The binder covers a mostly helical face of a putative pterin-4-alpha-carbinolamine dehydratase from Candidatus Sysuiplasma superficiale. Nonpolar side chains line this face, with charged residues around them and a loop and strand alongside.

Target: MNVPTWELRYLQQNRKLDENEIAQKLASLDGWRIQDGKLSRSFKFAGFEEAIAFIVRIALEIEKIDHHPEMVNEYSTVTFRLTTHKIRNPDGTVSSGISLLDFELASRIDAHFRNYTSG

Starting design, a 76-residue minibinder: MEAAFIAAAARLGFTPRRGRRVFRFLERALGLGSLDRERRERQVSRFVRPLIRMAQEEALESFSGVVDLRRARRRR

Modelled complex:
């Protein structure tokens, strides 16, 4: 299941979500919250090796959808802060905000984490 | 280390350019840019090995038979 990179960018980087849309999308996620204007979550692993393996898998997903979040690793904890920096507004200006691509990435991150915890 | 990473990512279907972007993202995410050469190389090896294992596992799956090209269907 692969959506072309140009289509993902078009659908998700061309529109900033408003507060109501963000609240609606957040309702379908667990553990994610808006912090400092970014879609954020931390994940705790049993150890550093497990955290690193997770980080590598997520880095590959990030490249597949061509959307690069802030990701920070501190020992066995990995924190993601998702935002879209180049949202093209209807008036032609560019701004930062939360887009559908941020939520798509969050969903993929959660799926990988469930696989680690259930496996 | 970068070359080994790029080669492993290529086995997973990533061009050298895309593999390099993933490598640089990991360096930033792990804070490796401020480390001296010896420390940086040590930390880089810790994320290169998992990628190599993933590439080996994927090659074995492709060889042993068709897991369809990641179908549009959702998992059950």
């Amino acid at each position: 299941m692969n959506v072309p990179t140009w289509e993902l960018r078009y659908l998700q980087q061309n529109r900033k979500l408003d507060e109501n849309e963000i609240a609606q999308k957040l309702a379908s996620l667990d553990g994610w919250r808006i912090q400092d204007g970014k879609l954020s979550r931390s994940f705790k692993f049993a150890g550093f090796e497990e955290a690193i393996a997770f980080i590598v898998r997520i880095a590959l997903e990030i490249e597949k959808i061509d959307h690069h979040p802030e990701m920070v690793n501190e020992y066995s904890t990995v924190t993601f802060r998702l935002t879209t920096h180049k949202i093209r507004n209807p008036d032609g200006t560019v701004s930062s905000g939360i887009s559908l691509l941020d939520f798509e990435l969050a969903s993929r991150i959660d799926a990988h984490f469930r696989n680690y915890t259930s496996g | 280390m970068e070359a080994a990473f790029i080669a492993a990512a290529a086995r997973l279907g990533f061009t050298p350019r895309r593999g390099r972007r993933v490598f640089r993202f990991l360096e930033r995410a792990l804070g490796l840019g401020s480390l001296d050469r010896e420390r940086r190389e040590r930390q880089v090896s810790r994320f290169v090995r998992p990628l190599i294992r993933m590439a080996q596992e994927e090659a074995l799956e492709s060889f042993s038979g068709v897991v369809d090209l990641r179908r549009a269907r959702r998992r059950r």

Every structure and binding verdict here comes from computation rather than measurement. Each mutant is built on and compared with the working design, the best so far. All changes are in the binder.

## Mutant R21Y+F25I

Does R21Y+F25I make a better or a worse binder? A far worse one, by prediction. The binder's Arg21, in helix 2, forms salt bridges with target Glu63 and Asp66, while its Phe25 rests against target Ala59, Ile62, His68, Pro69 and Met71. Tyrosine lacks the charge and isoleucine the broad ring. The mutant finds no reliable pose, and either change could be responsible.

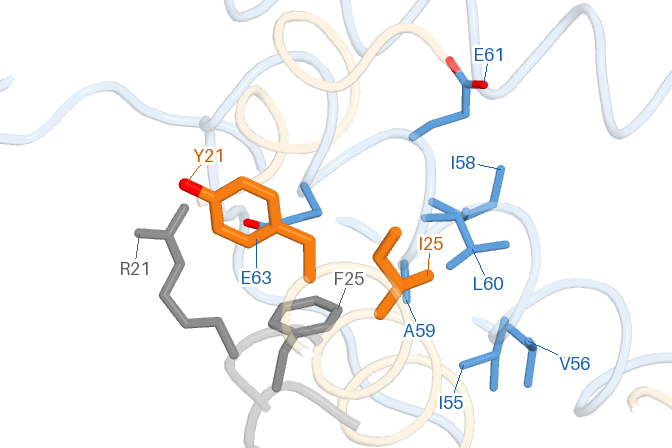
R21Y+F25I overlaid on the earlier pose near target Ala59 and Glu63, with old side chains gray, new ones orange and target residues blue. These views use one predicted model apiece and draw its polar contacts as dashes; the discussion ignores those that don't recur across predictions.

## Mutant R18Q+A72V

Is R18Q+A72V a gain, a loss or neutral for binding? A predicted loss. The binder's Arg18, in helix 2, pairs with target Glu63 and hydrogen-bonds to its backbone; position 72 has no lasting contact. The mutant's placement is uncertain. Neutral glutamine is the likelier cause, though it is not tested alone.

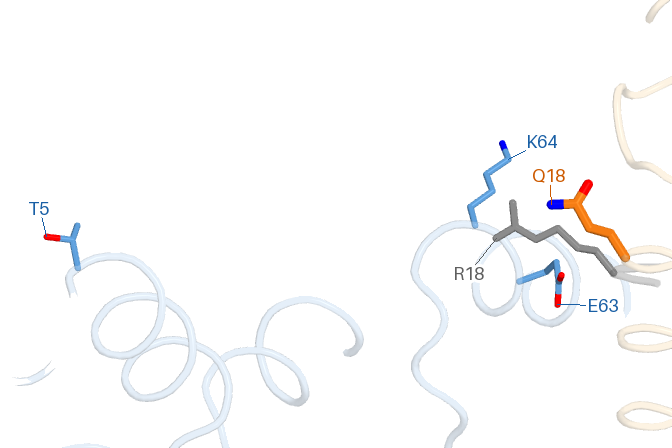
R18Q near target Glu63 and Lys64.

## Mutant R70A

Is R70A harmful or helpful to the complex? Helpful, in the model. Neither arginine nor alanine at this helix 3 position touches the target consistently, so contacts do not explain the gain. R70A enters the working design.

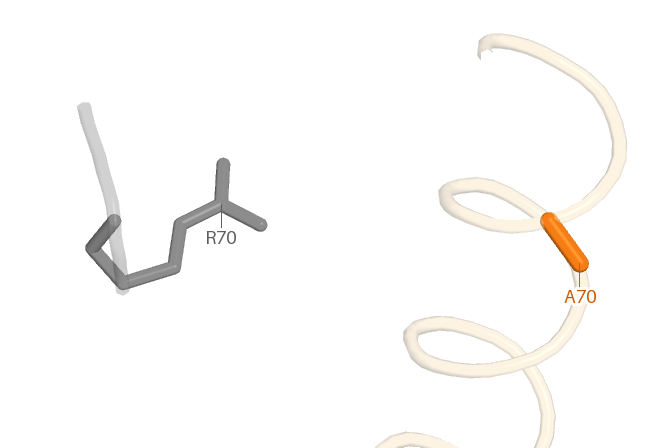
R70A, with the old binder overlaid on the new pose and no target residue close enough to draw.

## Mutant A29N+M54F

What would you expect A29N+M54F to do to binding? Probably weaken it greatly. The binder's Ala29, in helix 2, touches target Met71, and its Met54, in helix 3, lies against target Val56 and Arg57. Both replacements are larger and may fit poorly in this design, but no dependable pose emerges to show how.

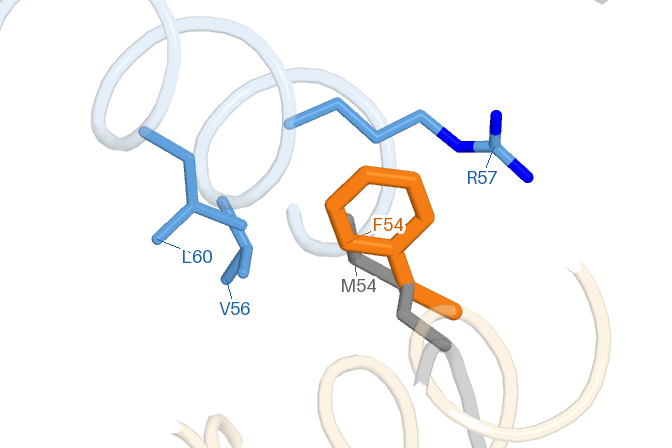
M54F near target Val56, Arg57 and Leu60.

## Mutant R21Y

Is R21Y alone likely to gain or lose affinity? Likely to lose a great deal. Tyrosine cannot keep the salt bridges to target Glu63 and Asp66, and the binder no longer docks convincingly. This change could account for the R21Y+F25I result, leaving the effect of F25I unknown.

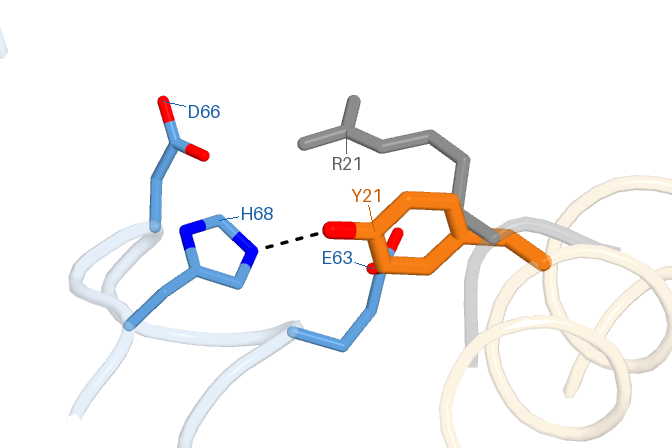
R21Y near target Glu63, Asp66 and His68.

## Mutant V22K+E57Y

Does V22K+E57Y damage binding? It does; predicted binding suffers badly. The binder's Val22, in helix 2, sits against target Ala59, Leu60 and Glu63, and its Glu57, in helix 3, pairs with target Arg57. No clear pose survives. Lysine may bury a charge, while tyrosine gives up a salt bridge.

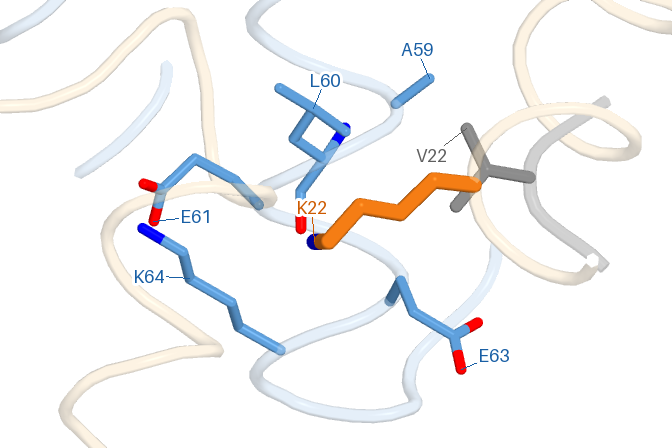
V22K overlaid on the earlier pose near target Ala59, Leu60 and Glu63.

## Mutant V22K+L30N

Is the binder better or worse with V22K+L30N? Much worse, as modelled. Besides replacing Val22, this swaps the binder's Leu30, which meets target Ile52 and Asn73, for a polar residue. The pose is unresolved. Two poor results cast suspicion on lysine at 22, although each includes another change.

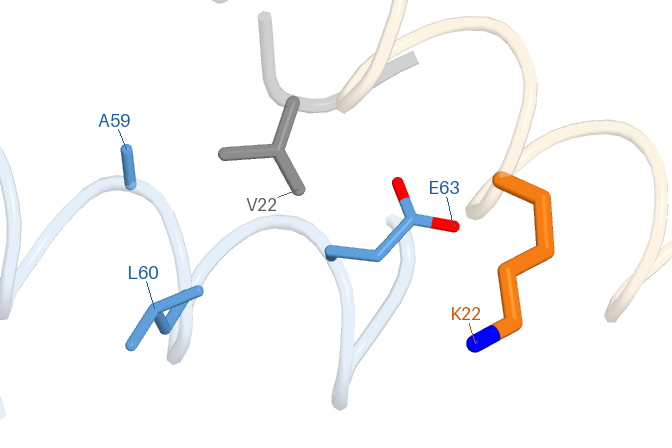
V22K overlaid on the earlier pose beside target Ala59, Leu60 and Glu63.

## Mutant P50I+S64T

Gain, loss or neutral for P50I+S64T? A computed gain. In helix 3, the binder's Pro50 touches only target Ala53, whereas isoleucine also reaches Ile52 and Val56. The binder's Arg46 adds contacts with target Glu49 and Ile52, and its Phe47 with Ile52. Position 64 stays clear of the target. Isoleucine plausibly improves packing and regularizes the helix, though its effect is not isolated. Both changes are kept.

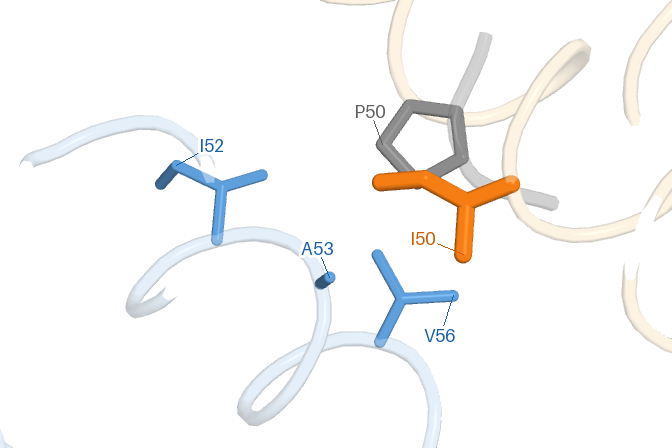
P50I near target Ile52, Ala53 and Val56.

## Mutant A29N+M54F on the new background

Is A29N+M54F harmful or helpful now? Helpful, the prediction says. Where Ala29 only grazes target Met71, asparagine lies against it and hydrogen-bonds to its backbone. Met54 meets target Arg57 and Leu60; phenylalanine adds Ala53 and Val56. The binder's Leu30 trades target Ile52 for Met71.

The same pair fares badly without P50I+S64T, so its effect depends on the background, perhaps on how helix 3 sits. Both changes join the working design.

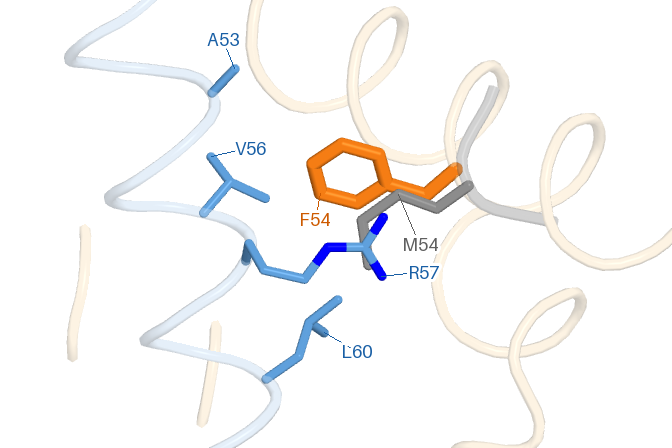
M54F near target Ala53, Val56, Arg57 and Leu60.

## Mutant F54H

What should F54H do to binding strength, if anything? Probably very little. Histidine gives up contact with target Ala53, Val56 and Leu60 but stays against Arg57 and hydrogen-bonds to it. The binder's Asn29 also loses its backbone bond. The new polar contact may offset these losses. Phe54 stays in the working design.

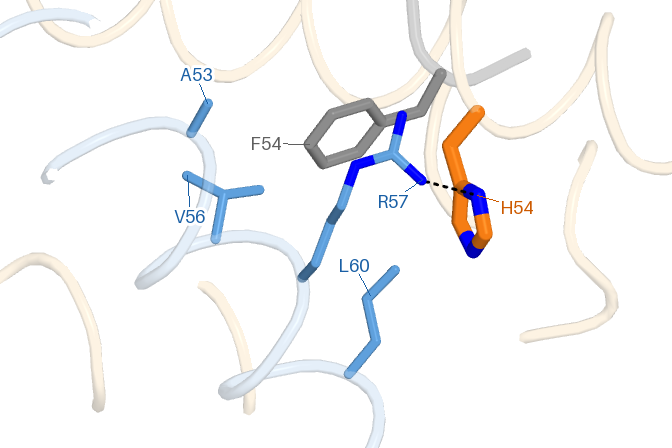
F54H near target Ala53, Val56, Arg57 and Leu60.

## Mutant R46A

Is affinity likely to rise or fall with R46A? Likely to fall. The binder's Arg46, in helix 3, lies along target Phe48 and Ile52 and forms a salt bridge with Glu49. Alanine keeps none of this, suggesting that length and charge are useful here. The binder's Leu26 also slips off target Val56, and its Phe54 off Ala53.

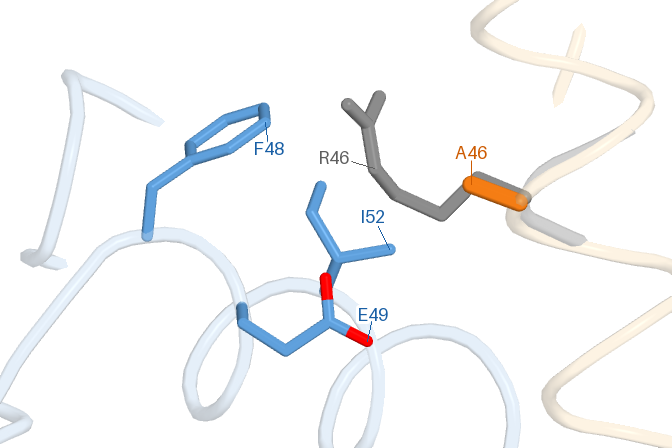
R46A near target Phe48, Glu49 and Ile52.

## Mutant F14W+F54D

Does F14W+F54D hurt binding? Yes, severely, in the model. The binder's loop residue Phe14 rests on target Leu60, Glu63 and Lys64, where tryptophan may be too bulky. Aspartate at 54 would bring a charge beside target Val56 and Leu60, possibly costlier than the tolerated histidine. No trustworthy pose results, and the two effects cannot be separated.

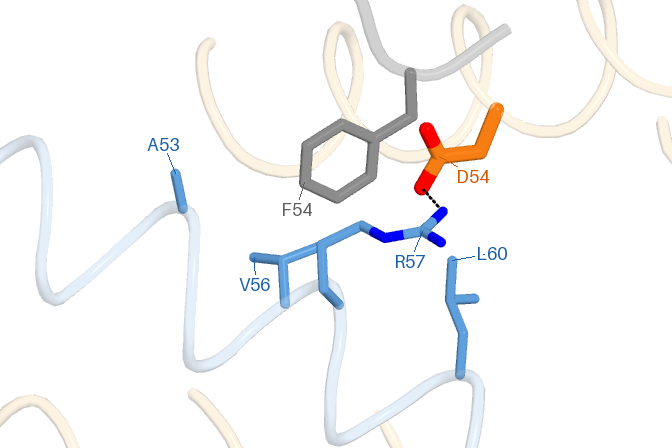
F54D near target Ala53, Val56, Arg57 and Leu60.

## Mutant I50F+E57L

Does I50F+E57L yield a better or a worse binder? A far worse one is predicted, with no settled pose. Phenylalanine may crowd target Ile52, Ala53 and Val56, where isoleucine fits. Leucine removes the binder's salt bridge to target Arg57, as tyrosine does in V22K+E57Y.

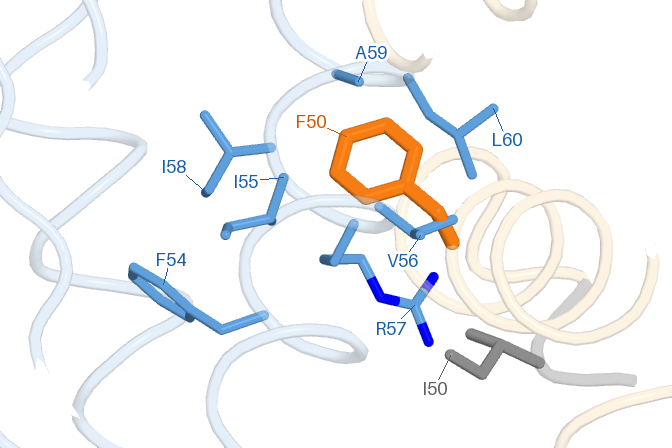
I50F overlaid on the earlier pose near target Ile55, Val56 and Arg57.

## Mutant R18Q+L51Y

Would you label R18Q+L51Y gain, loss or neutral? A large predicted loss. Glutamine again removes a salt bridge to target Glu63. The binder's Leu51, in helix 3, contacts target Val56 and Leu60, which may leave little room for tyrosine. The model cannot place this mutant with confidence.

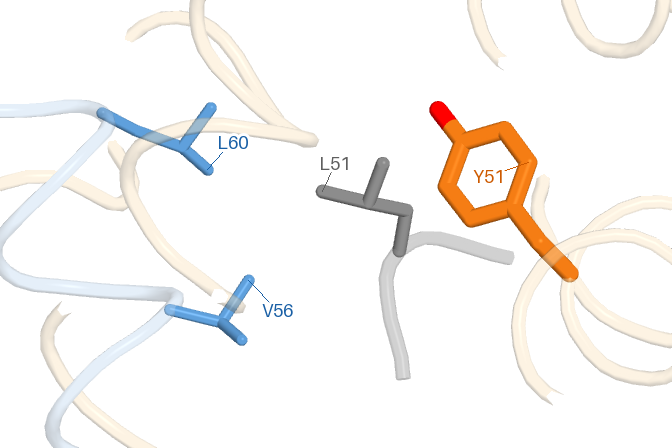
L51Y overlaid on the earlier pose near target Val56 and Leu60.

## Mutant R18L+L26R

Does R18L+L26R help or harm the complex? It is expected to do great harm, and no firm pose appears. Leucine at 18, like glutamine, offers target Glu63 no opposite charge. The binder's Leu26, in helix 2, covers target Ile55, Val56 and Ala59, a nonpolar patch probably ill suited to arginine.

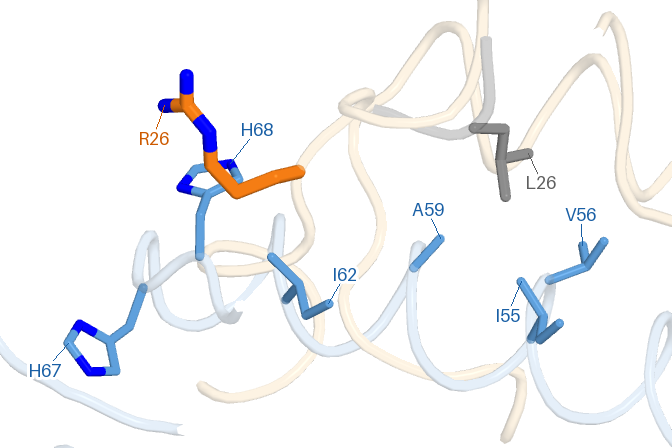
L26R overlaid on the earlier pose near target Ile55, Val56 and Ala59.

## Mutant L26E+L51E

What would L26E+L51E do to binding? Probably weaken it sharply. Both binder leucines touch target Val56, and the mutant has no credible pose. Two glutamates here would presumably shed water without finding charged partners.

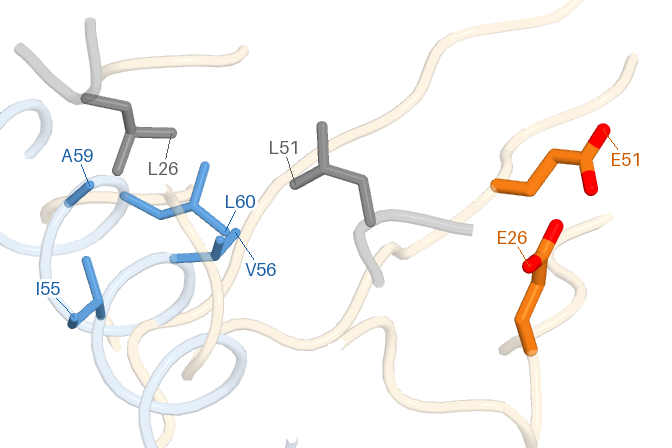
L26E+L51E overlaid on the earlier pose near target Ile55, Val56, Ala59 and Leu60.

## What this target wants

The best design carries A29N+P50I+M54F+S64T+R70A. It is predicted to bind far better than the start, with a confidently modelled interface.

Final design: MEAAFIAAAARLGFTPRRGRRVFRFLERNLGLGSLDRERRERQVSRFVRILIRFAQEEALESFTGVVDLARARRRR

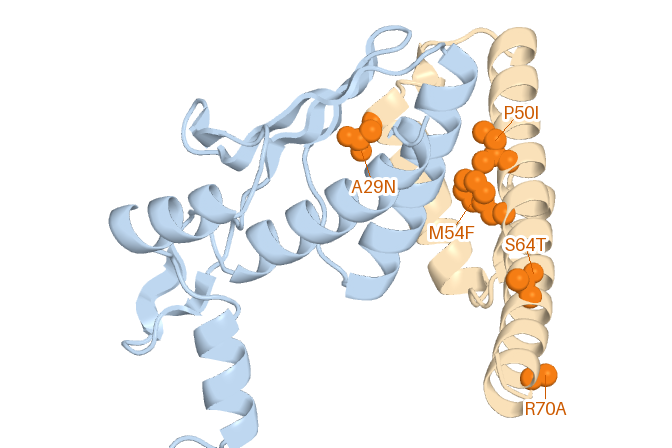
The final complex, with the target pale blue, the binder pale orange and side chains that differ from the start as orange spheres.

The predictions favor a nonpolar center: binder Val22, Leu26, Ile50 and Leu51 over the target helix from Ile52 to Leu60, supported by Phe14, Phe25, Leu30 and Phe47. Binder position 54 accepts phenylalanine or histidine, and Asn29 can reach the backbone of target Met71, although A29N+M54F helps only once P50I+S64T is present.

Around that center, they favor complementary charges: binder Arg18 and Arg21 at target Glu63, Arg21 also at Asp66, binder Arg46 at target Glu49, and binder Glu57 at target Arg57. Single changes support Arg21 and Arg46 directly; the case for the other two rests on paired changes.

The predictions argue against removing these salt bridges and, less certainly because the changes come in pairs, against charges at binder positions 22, 26 and 51, aspartate at 54, or bulky rings at 50 and 51.